Engineer: An arginine stands out on a loop beside the helical face of our target, a helix-turn-helix DNA binding domain protein from Micrococcaceae.

The target is: MTVTVEQLEQALTTLDQVVAAVNIGRGSMVASYGHRTSSGSQEHAPLPVDVDLIDKKVAAHRLLMDRALRIALETNQPLTGRDVHSLTNYLYARAPWIVAQLWGLDFYKAVVEHTNGLDNARTRREPKVFAGRCAECDTDLYAVKGQPEARCGTCSATYEVLAWRDFARKHYGNYIGTPTDLSRKLSTPEYGIQVTADRIRKWAQRDKLERANPATNETGQPIPPAYRLNDVRDLYHNARRTPLEGRTA

The starting nanobody is: QVQLQESGGGLVQAGGSLRLSCAVSGSLSGLIAVDWYRQAPGKQRELVASLITTGTTVYADSVKGRFTITRDNAKNTVYLQMNSLKPEDTAVYYCHALNYDFDYDLDLGQYWGQGTQVTVSS

Computed backbone of the complex, before any changes:
Amino acid sequence: MTVTVEQLEQALTTLDQVVAAVNIGRGSMVASYGHRTSSGSQEHAPLPVDVDLIDKKVAAHRLLMDRALRIALETNQPLTGRDVHSLTNYLYARAPWIVAQLWGLDFYKAVVEHTNGLDNARTRREPKVFAGRCAECDTDLYAVKGQPEARCGTCSATYEVLAWRDFARKHYGNYIGTPTDLSRKLSTPEYGIQVTADRIRKWAQRDKLERANPATNETGQPIPPAYRLNDVRDLYHNARRTPLEGRTA
Amino acid sequence: QVQLQESGGGLVQAGGSLRLSCAVSGSLSGLIAVDWYRQAPGKQRELVASLITTGTTVYADSVKGRFTITRDNAKNTVYLQMNSLKPEDTAVYYCHALNYDFDYDLDLGQYWGQGTQVTVSS
């Protein structure tokens, strides 16, 4: 069995992308639906350190470094950098030569194995959050928290998650709706905020939200309570704003 | 943060031997490699030897067979044994570590010691 140039090139590209997507919690806030301690103790710890995810990222880096450094020294073609992206580029450029080596197939298999292990560990441990709805086909979008882009599983359209949320914040900030209206609208790609109608009702019951519409119409009939989207969004963000202070890995 | 302290440099006659030490401390989770570089006057810094933390060692052609990089896990110390030294080996030798920084993002860091002078007289 042999490996093609295109197979190795794609495997290296995929590993680079998966390593770049790894988020061990440094850039992510603790999940909005609950906090977990890293040790499982009864006290809240800052963010948990995912040792397995760290170990797999390190193992993938060691694989690339070992091979690239051996090639650089054997061929007198120096590395351009020692980070994963530089190493995968270095190896990608030499894919035709690599697949011709007796060890080329084994290296390819190792790249795929590390990629799969890392990607599986990442997706199991980083919960996906609702990122909004696809503007093209109204499919729900999910992304790993902190991920910059979301892809629609139906039509493959991609969205920059932070830019989409900022646009929606500016565009729909004065909207008034019932808890059901707000839950749905906030969950769209424009806002990317996952909050249930029941959560909004509970905030109102606890006097954290003020009703934005009259209690009755002109004929005295009751009107369901409605709230300002900005008030709900602000309350959601305030609940999540407590920063993780000054931690280093 | 990884902290590196070199020792063992000095003046030696051609054909002689020296052993450089690099004590590695700080957070060692995510350590990828510990290396020795050298820089002779007027030259660019060059890789001499690398120890990938899985145990693999690699050497520049100019030192292969004469230099050996080893590790003492109990002391968290990496050694460069330099045998059959030549005047061309005269340089400042730097310990270097490639390590991930365990804040909330895995940023790759490079850490350098202050260097130790090796002078080989003819």

How do they meet, numbering each chain sequentially?

Analyst: The structures are computed, and every outcome is a prediction drawn from them, not a measurement. That arginine, R82, forms a salt bridge with binder D35. CDR1 and CDR2 gather around target R62, while CDR3 covers target I54, K57 and H61.

Engineer: The first round changes the binder from L to M at position 31, I to V at 32 and V to G at 58. What happens?

Analyst: Predicted affinity falls, and no reliable pose emerges. Binder L31 had a backbone hydrogen bond to target R62, I32 lay against target V58, H61 and R62, and the binder's own V58 met target L69 and L73. Smaller side chains may leave these surfaces underpacked.

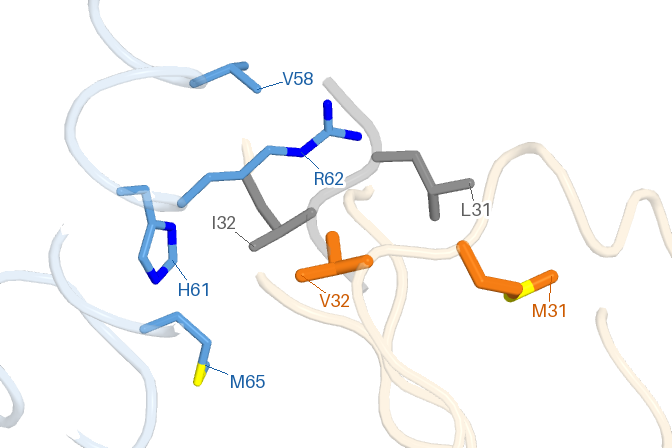
I to V at position 32 and L to M at 31 near target V58, H61 and R62, with old side chains gray, new ones orange and target residues blue. Dashes in these pictures mark polar contacts in a single prediction; the discussion ignores those that don't recur across predictions.

Engineer: What about G to I at position 30, L to S at 31 and S to G at 50?

Analyst: The predicted effect is strongly negative, so the starting design stays. Binder G30 only grazed target V58, and S50 grazed target L69 and R82. Replacing glycine might strain CDR1, but the variant's placement is too uncertain to tell.

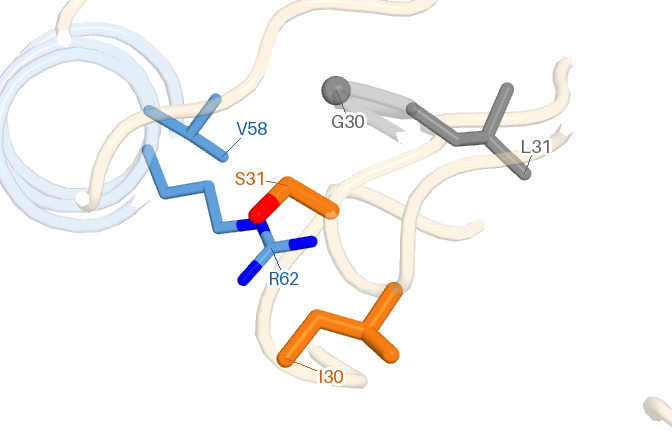
G to I at position 30 and L to S at 31, overlaid on the earlier pose near target V58 and R62.

Engineer: And S to Y at position 29, I to V at 52 and D to G at 105?

Analyst: Predicted affinity rises, making this the best design so far. Where serine had no steady partner, Y29 rests on target V51, I54 and D55 and hydrogen-bonds to D55, a mixed patch suited to a ring bearing a hydroxyl. Position 52 moves from target R62 to the nonpolar M65 and L69, and binder T54 gains a hydrogen bond to target D66. Together these plausibly outweigh position 105 releasing target R26.

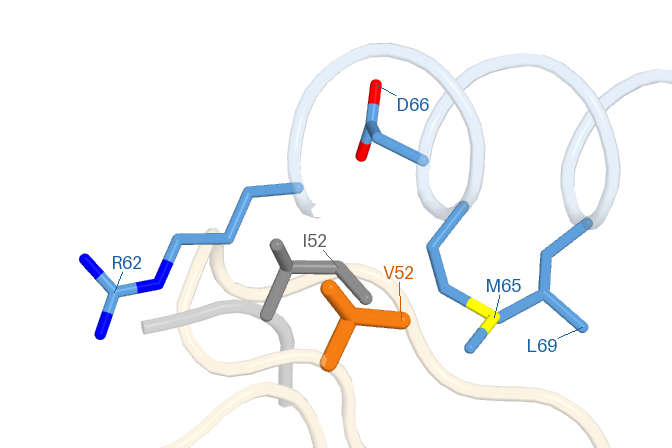
I to V at position 52, with target R62, M65, D66 and L69.

Engineer: From there, Y to F at position 100, F to Y at 102 and L to M at 106?

Analyst: The predicted effect is negative. All three keep their packing, but F100 lacks the hydroxyl for hydrogen bonding to target H61, and position 106 loses a backbone hydrogen bond to target K57. Either loss could contribute.

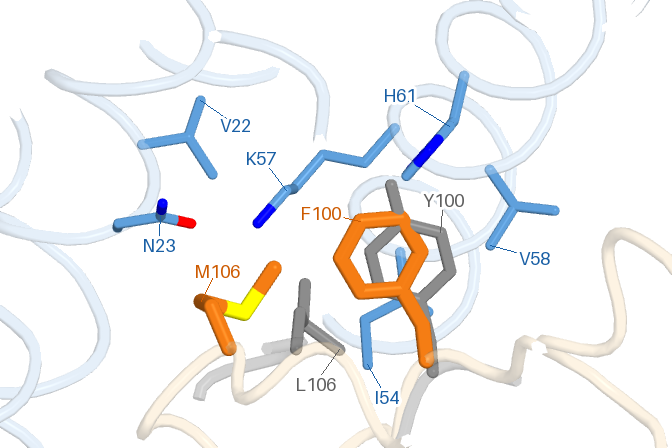
L to M at position 106 and Y to F at 100, overlaid on the new pose near target I54, K57 and H61.

Engineer: How about S to A at position 27, F to L at 102 and L to Y at 106?

Analyst: Predicted affinity rises, and these substitutions carry forward. Y106 keeps target I54 and the backbone bond to K57, trading packing on K57 for V49. L102 gives up target I54, and position 27 stays unengaged. The larger ring reaching hydrophobic surface is a possible cause, though it is not isolated.

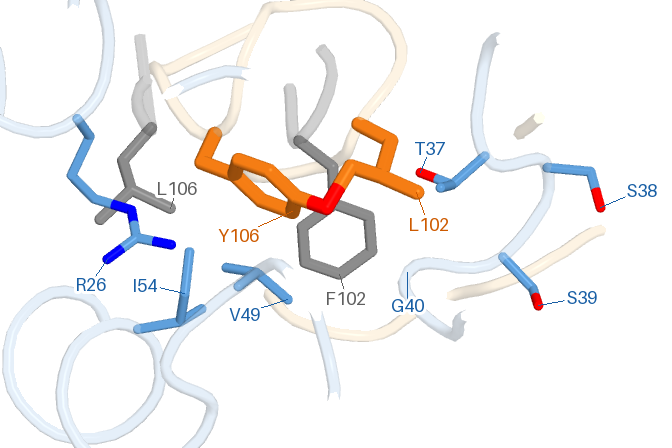
L to Y at position 106 and F to L at 102, with target R26, V49 and I54.

Engineer: What follows Y to S at position 29, A to S at 33 and L to D at 108?

Analyst: Predicted affinity falls sharply. Binder L108 lay against target H61 and D83, whereas aspartate hardly reaches D83, perhaps because like charges repel. The pose shifts, costing Y106 its bond to target K57. Both serines make only glancing contact, and Y29 already lacks a steady partner in the model of the best design so far.

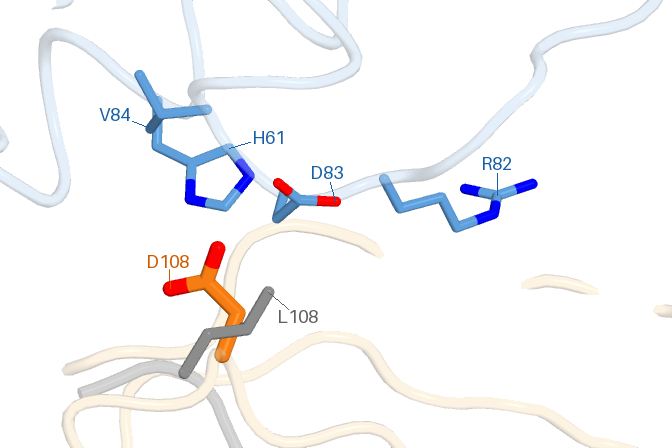
L to D at position 108, with target H61, R82 and D83.

Engineer: And L to E at position 31, T to H at 54 and L to H at 108?

Analyst: The predicted effect is very negative, with no dependable pose. The histidines may disrupt T54's hydrogen bond to target D66 and L108's fit against target H61, while glutamate may unsettle the backbone that holds target R62.

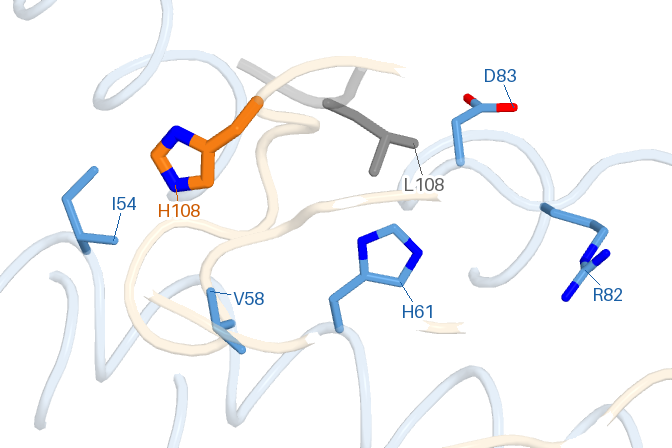
L to H at position 108, overlaid on the earlier pose near target H61 and D83.

Engineer: What of Y to V at position 100, L to G at 102 and D to Q at 107?

Analyst: Predicted affinity falls steeply. Tyrosine spanned target K57, V58 and H61, but in the shifted pose valine reaches only V58. Binder positions 102 and 107 have little contact before or after, so the missing ring and hydroxyl are the likeliest explanation.

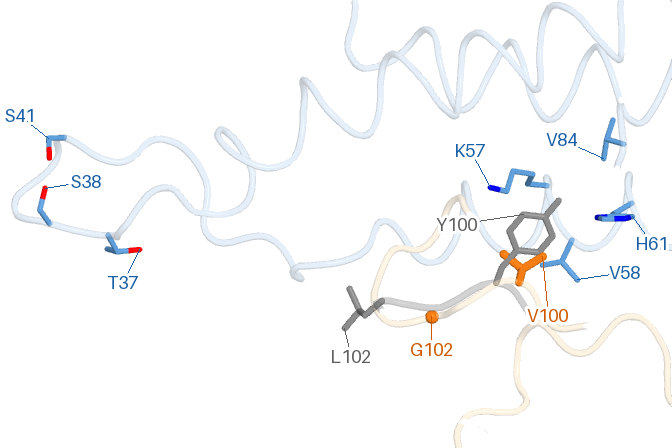
Y to V at position 100 and L to G at 102, with target K57, V58 and H61.

Engineer: Next, V to M at position 34, V to I at 52 and L to Y at 98?

Analyst: This round has a large negative predicted effect, and the binder cannot be placed reliably. V52 sat against target M65 and L69, and L98 against target R82, while V34 had no steady contact. Extra bulk might crowd the interface or the nanobody's core.

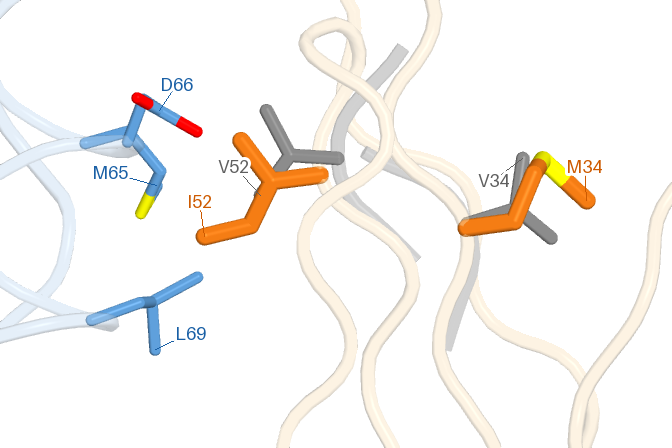
V to I at position 52 and V to M at 34, overlaid on the earlier pose near target M65, D66 and L69.

Engineer: And Y to F at position 29, I to F at 32 and Y to F at 100?

Analyst: Predicted affinity falls a long way. There is no trustworthy pose, but a ring may not fit where I32 met target V58, H61 and M65, and F100 again cannot hydrogen-bond to target H61.

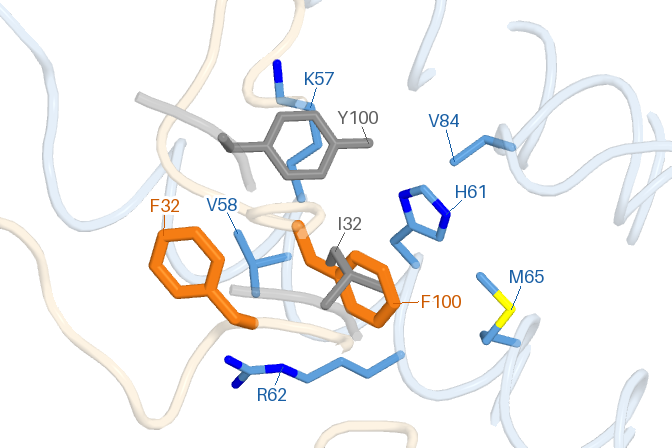
Y to F at position 100 and I to F at 32, overlaid on the earlier pose near target V58, H61 and M65.

Engineer: How do Y to F at position 29, Y to D at 106 and L to E at 108 fare?

Analyst: Their predicted effect is strongly negative, and the pose is unresolved. Acids probably make poor replacements for Y106 on the target's hydrophobic V49 and I54, and for L108 beside its acidic D83.

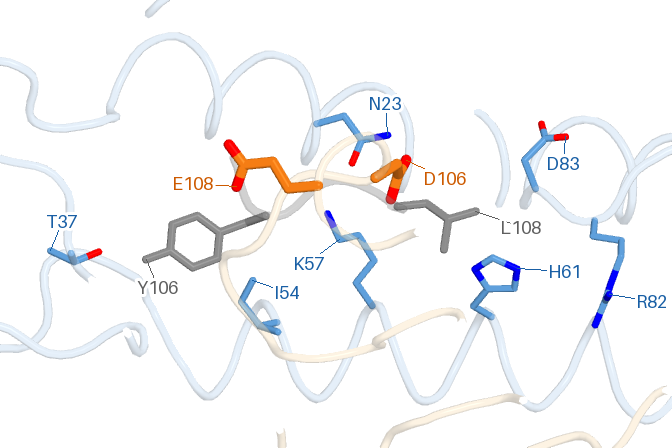
Y to D at position 106 and L to E at 108, overlaid on the earlier pose near target I54, H61 and D83.

Engineer: What about Y to N at position 29, Y to Q at 100 and L to Y at 102?

Analyst: Predicted affinity is about level, so nothing carries forward. In a shifted pose, Q100 loses target H61 but hydrogen-bonds to K57. Previously unengaged, position 102 now covers target V51, I54 and V58 and bonds to D55, while N29 gains a backbone bond to target R62. These gains may offset the loss.

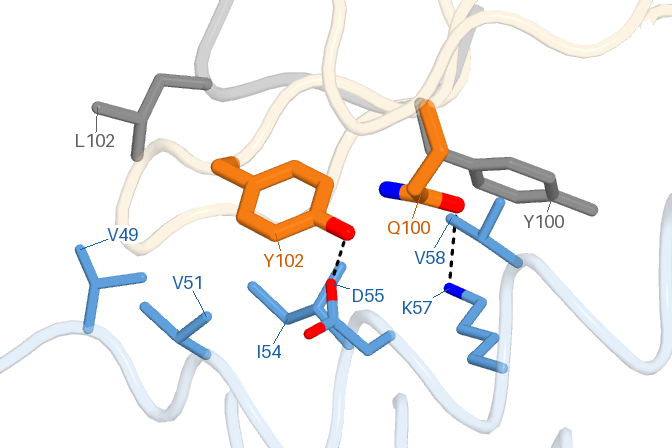
L to Y at position 102 and Y to Q at 100, overlaid on the new pose near target I54, D55 and K57.

Engineer: Then T to V at position 54, L to S at 102 and L to I at 108?

Analyst: Predicted affinity falls heavily. Valine matches threonine's shape but cannot keep its hydrogen bond to target D66, and I108 retains target H61 but loses D83. Binder V52 also leaves target L69, while position 102 stays free. Small losses may be adding up.

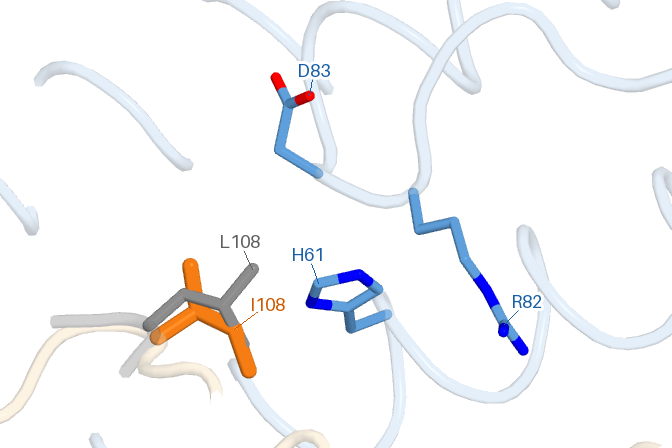
L to I at position 108, with target H61, R82 and D83.

Engineer: And L to Y at position 31, S to G at 50 and D to L at 107?

Analyst: The predicted effect is markedly negative, with no convincing pose. Glycine cannot supply the hydrogen bond that S50 now makes to target R82, and tyrosine might disturb the backbone bond to target R62. Binder D107 only brushed target N23 and K57.

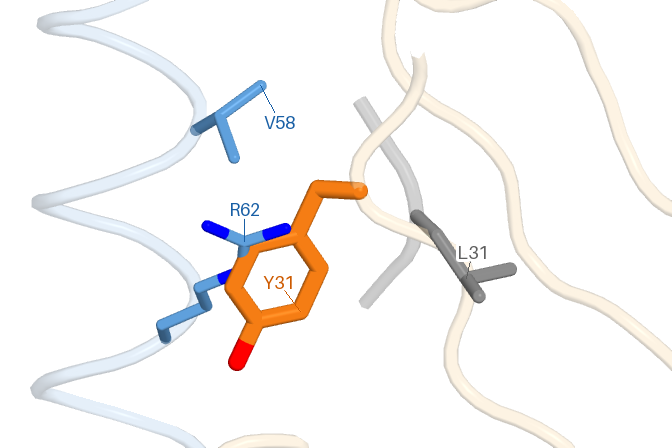
L to Y at position 31, overlaid on the earlier pose near target V58 and R62.

Engineer: What comes of A to M at position 33, V to A at 58 and G to A at 109?

Analyst: The predicted effect is positive, giving a new best design so far. Alanine at 33 scarcely reached target R82, whereas the long, flexible methionine lies against both M65 and R82. As the pose shifts, binder A58 meets target L73 as well as L69, and position 109 stays unengaged. The added packing may outweigh the lost bonds from S50 to target R82 and Y106 to target K57.

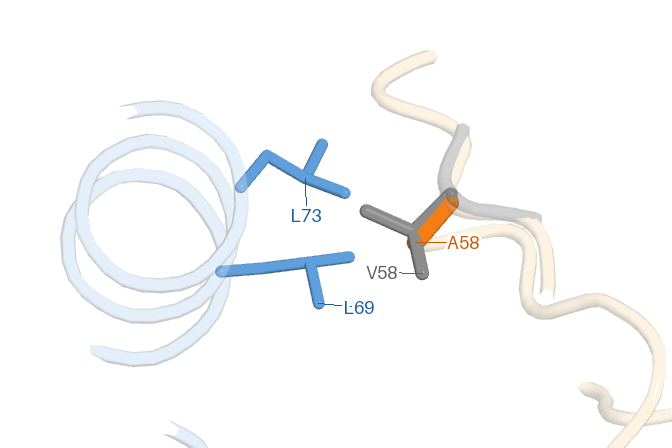
V to A at binder position 58, overlaid on the new pose near target L69 and L73.

Engineer: And A to S at position 27, L to Y at 98 and L to P at 108?

Analyst: Predicted affinity falls sharply. Y98 adds a hydrogen bond to target R82, but P108 abandons target H61 and D83, and the shifted pose breaks a bond from binder Y29 to the backbone of target V51. Position 27 remains free. Proline may distort CDR3, although tyrosine's bulk could also matter.

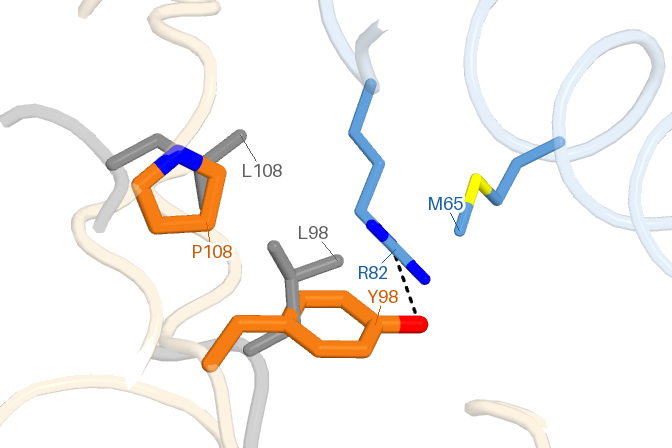
L to Y at position 98 and L to P at 108, overlaid on the new pose near target M65 and R82.

Engineer: Which design comes out best overall?

Analyst: The one combining rounds three, five and fifteen, with a confidently modelled interface and predicted affinity far above the start.

Its sequence is: QVQLQESGGGLVQAGGSLRLSCAVSGALYGLIMVDWYRQAPGKQRELVASLVTTGTTAYADSVKGRFTITRDNAKNTVYLQMNSLKPEDTAVYYCHALNYDLDYGYDLAQYWGQGTQVTVSS

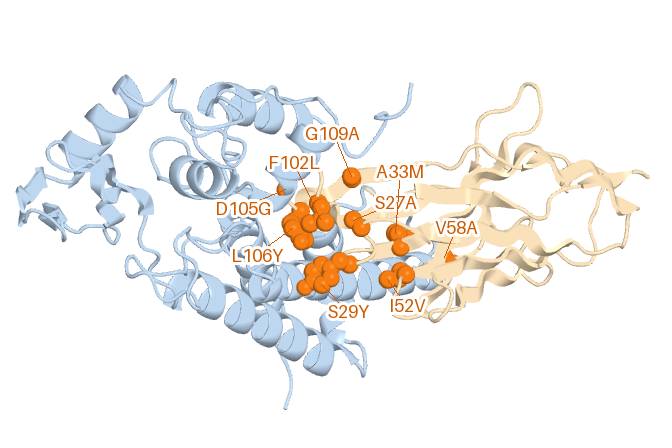
The whole final complex, with the target pale blue, the binder pale orange and side chains that differ from the start as orange spheres.

Engineer: So what does this target want from a binder?

Analyst: The predictions favor hydrophobic packing along the helical face, edged with hydrogen bonds, though grouped substitutions leave individual credit uncertain. Tyrosines suit position 29 against target V51, I54 and D55, position 100 against K57, V58 and H61, and position 106 against V49 and I54. Nonpolar binder I32, M33, V52 and A58 cover the target from H61 to L73. Binder threonines 53, 54 and 56 offer hydroxyls to target R62, D66 and R70, while binder D35, M33 and L98 surround target R82.

They also favor keeping binder L31 and L108, since predicted affinity falls in every round that replaces either. Avoid acids at 106 and 108, rings at 32 and 98, and removing the hydroxyl at 54 or 100 without a compensating contact.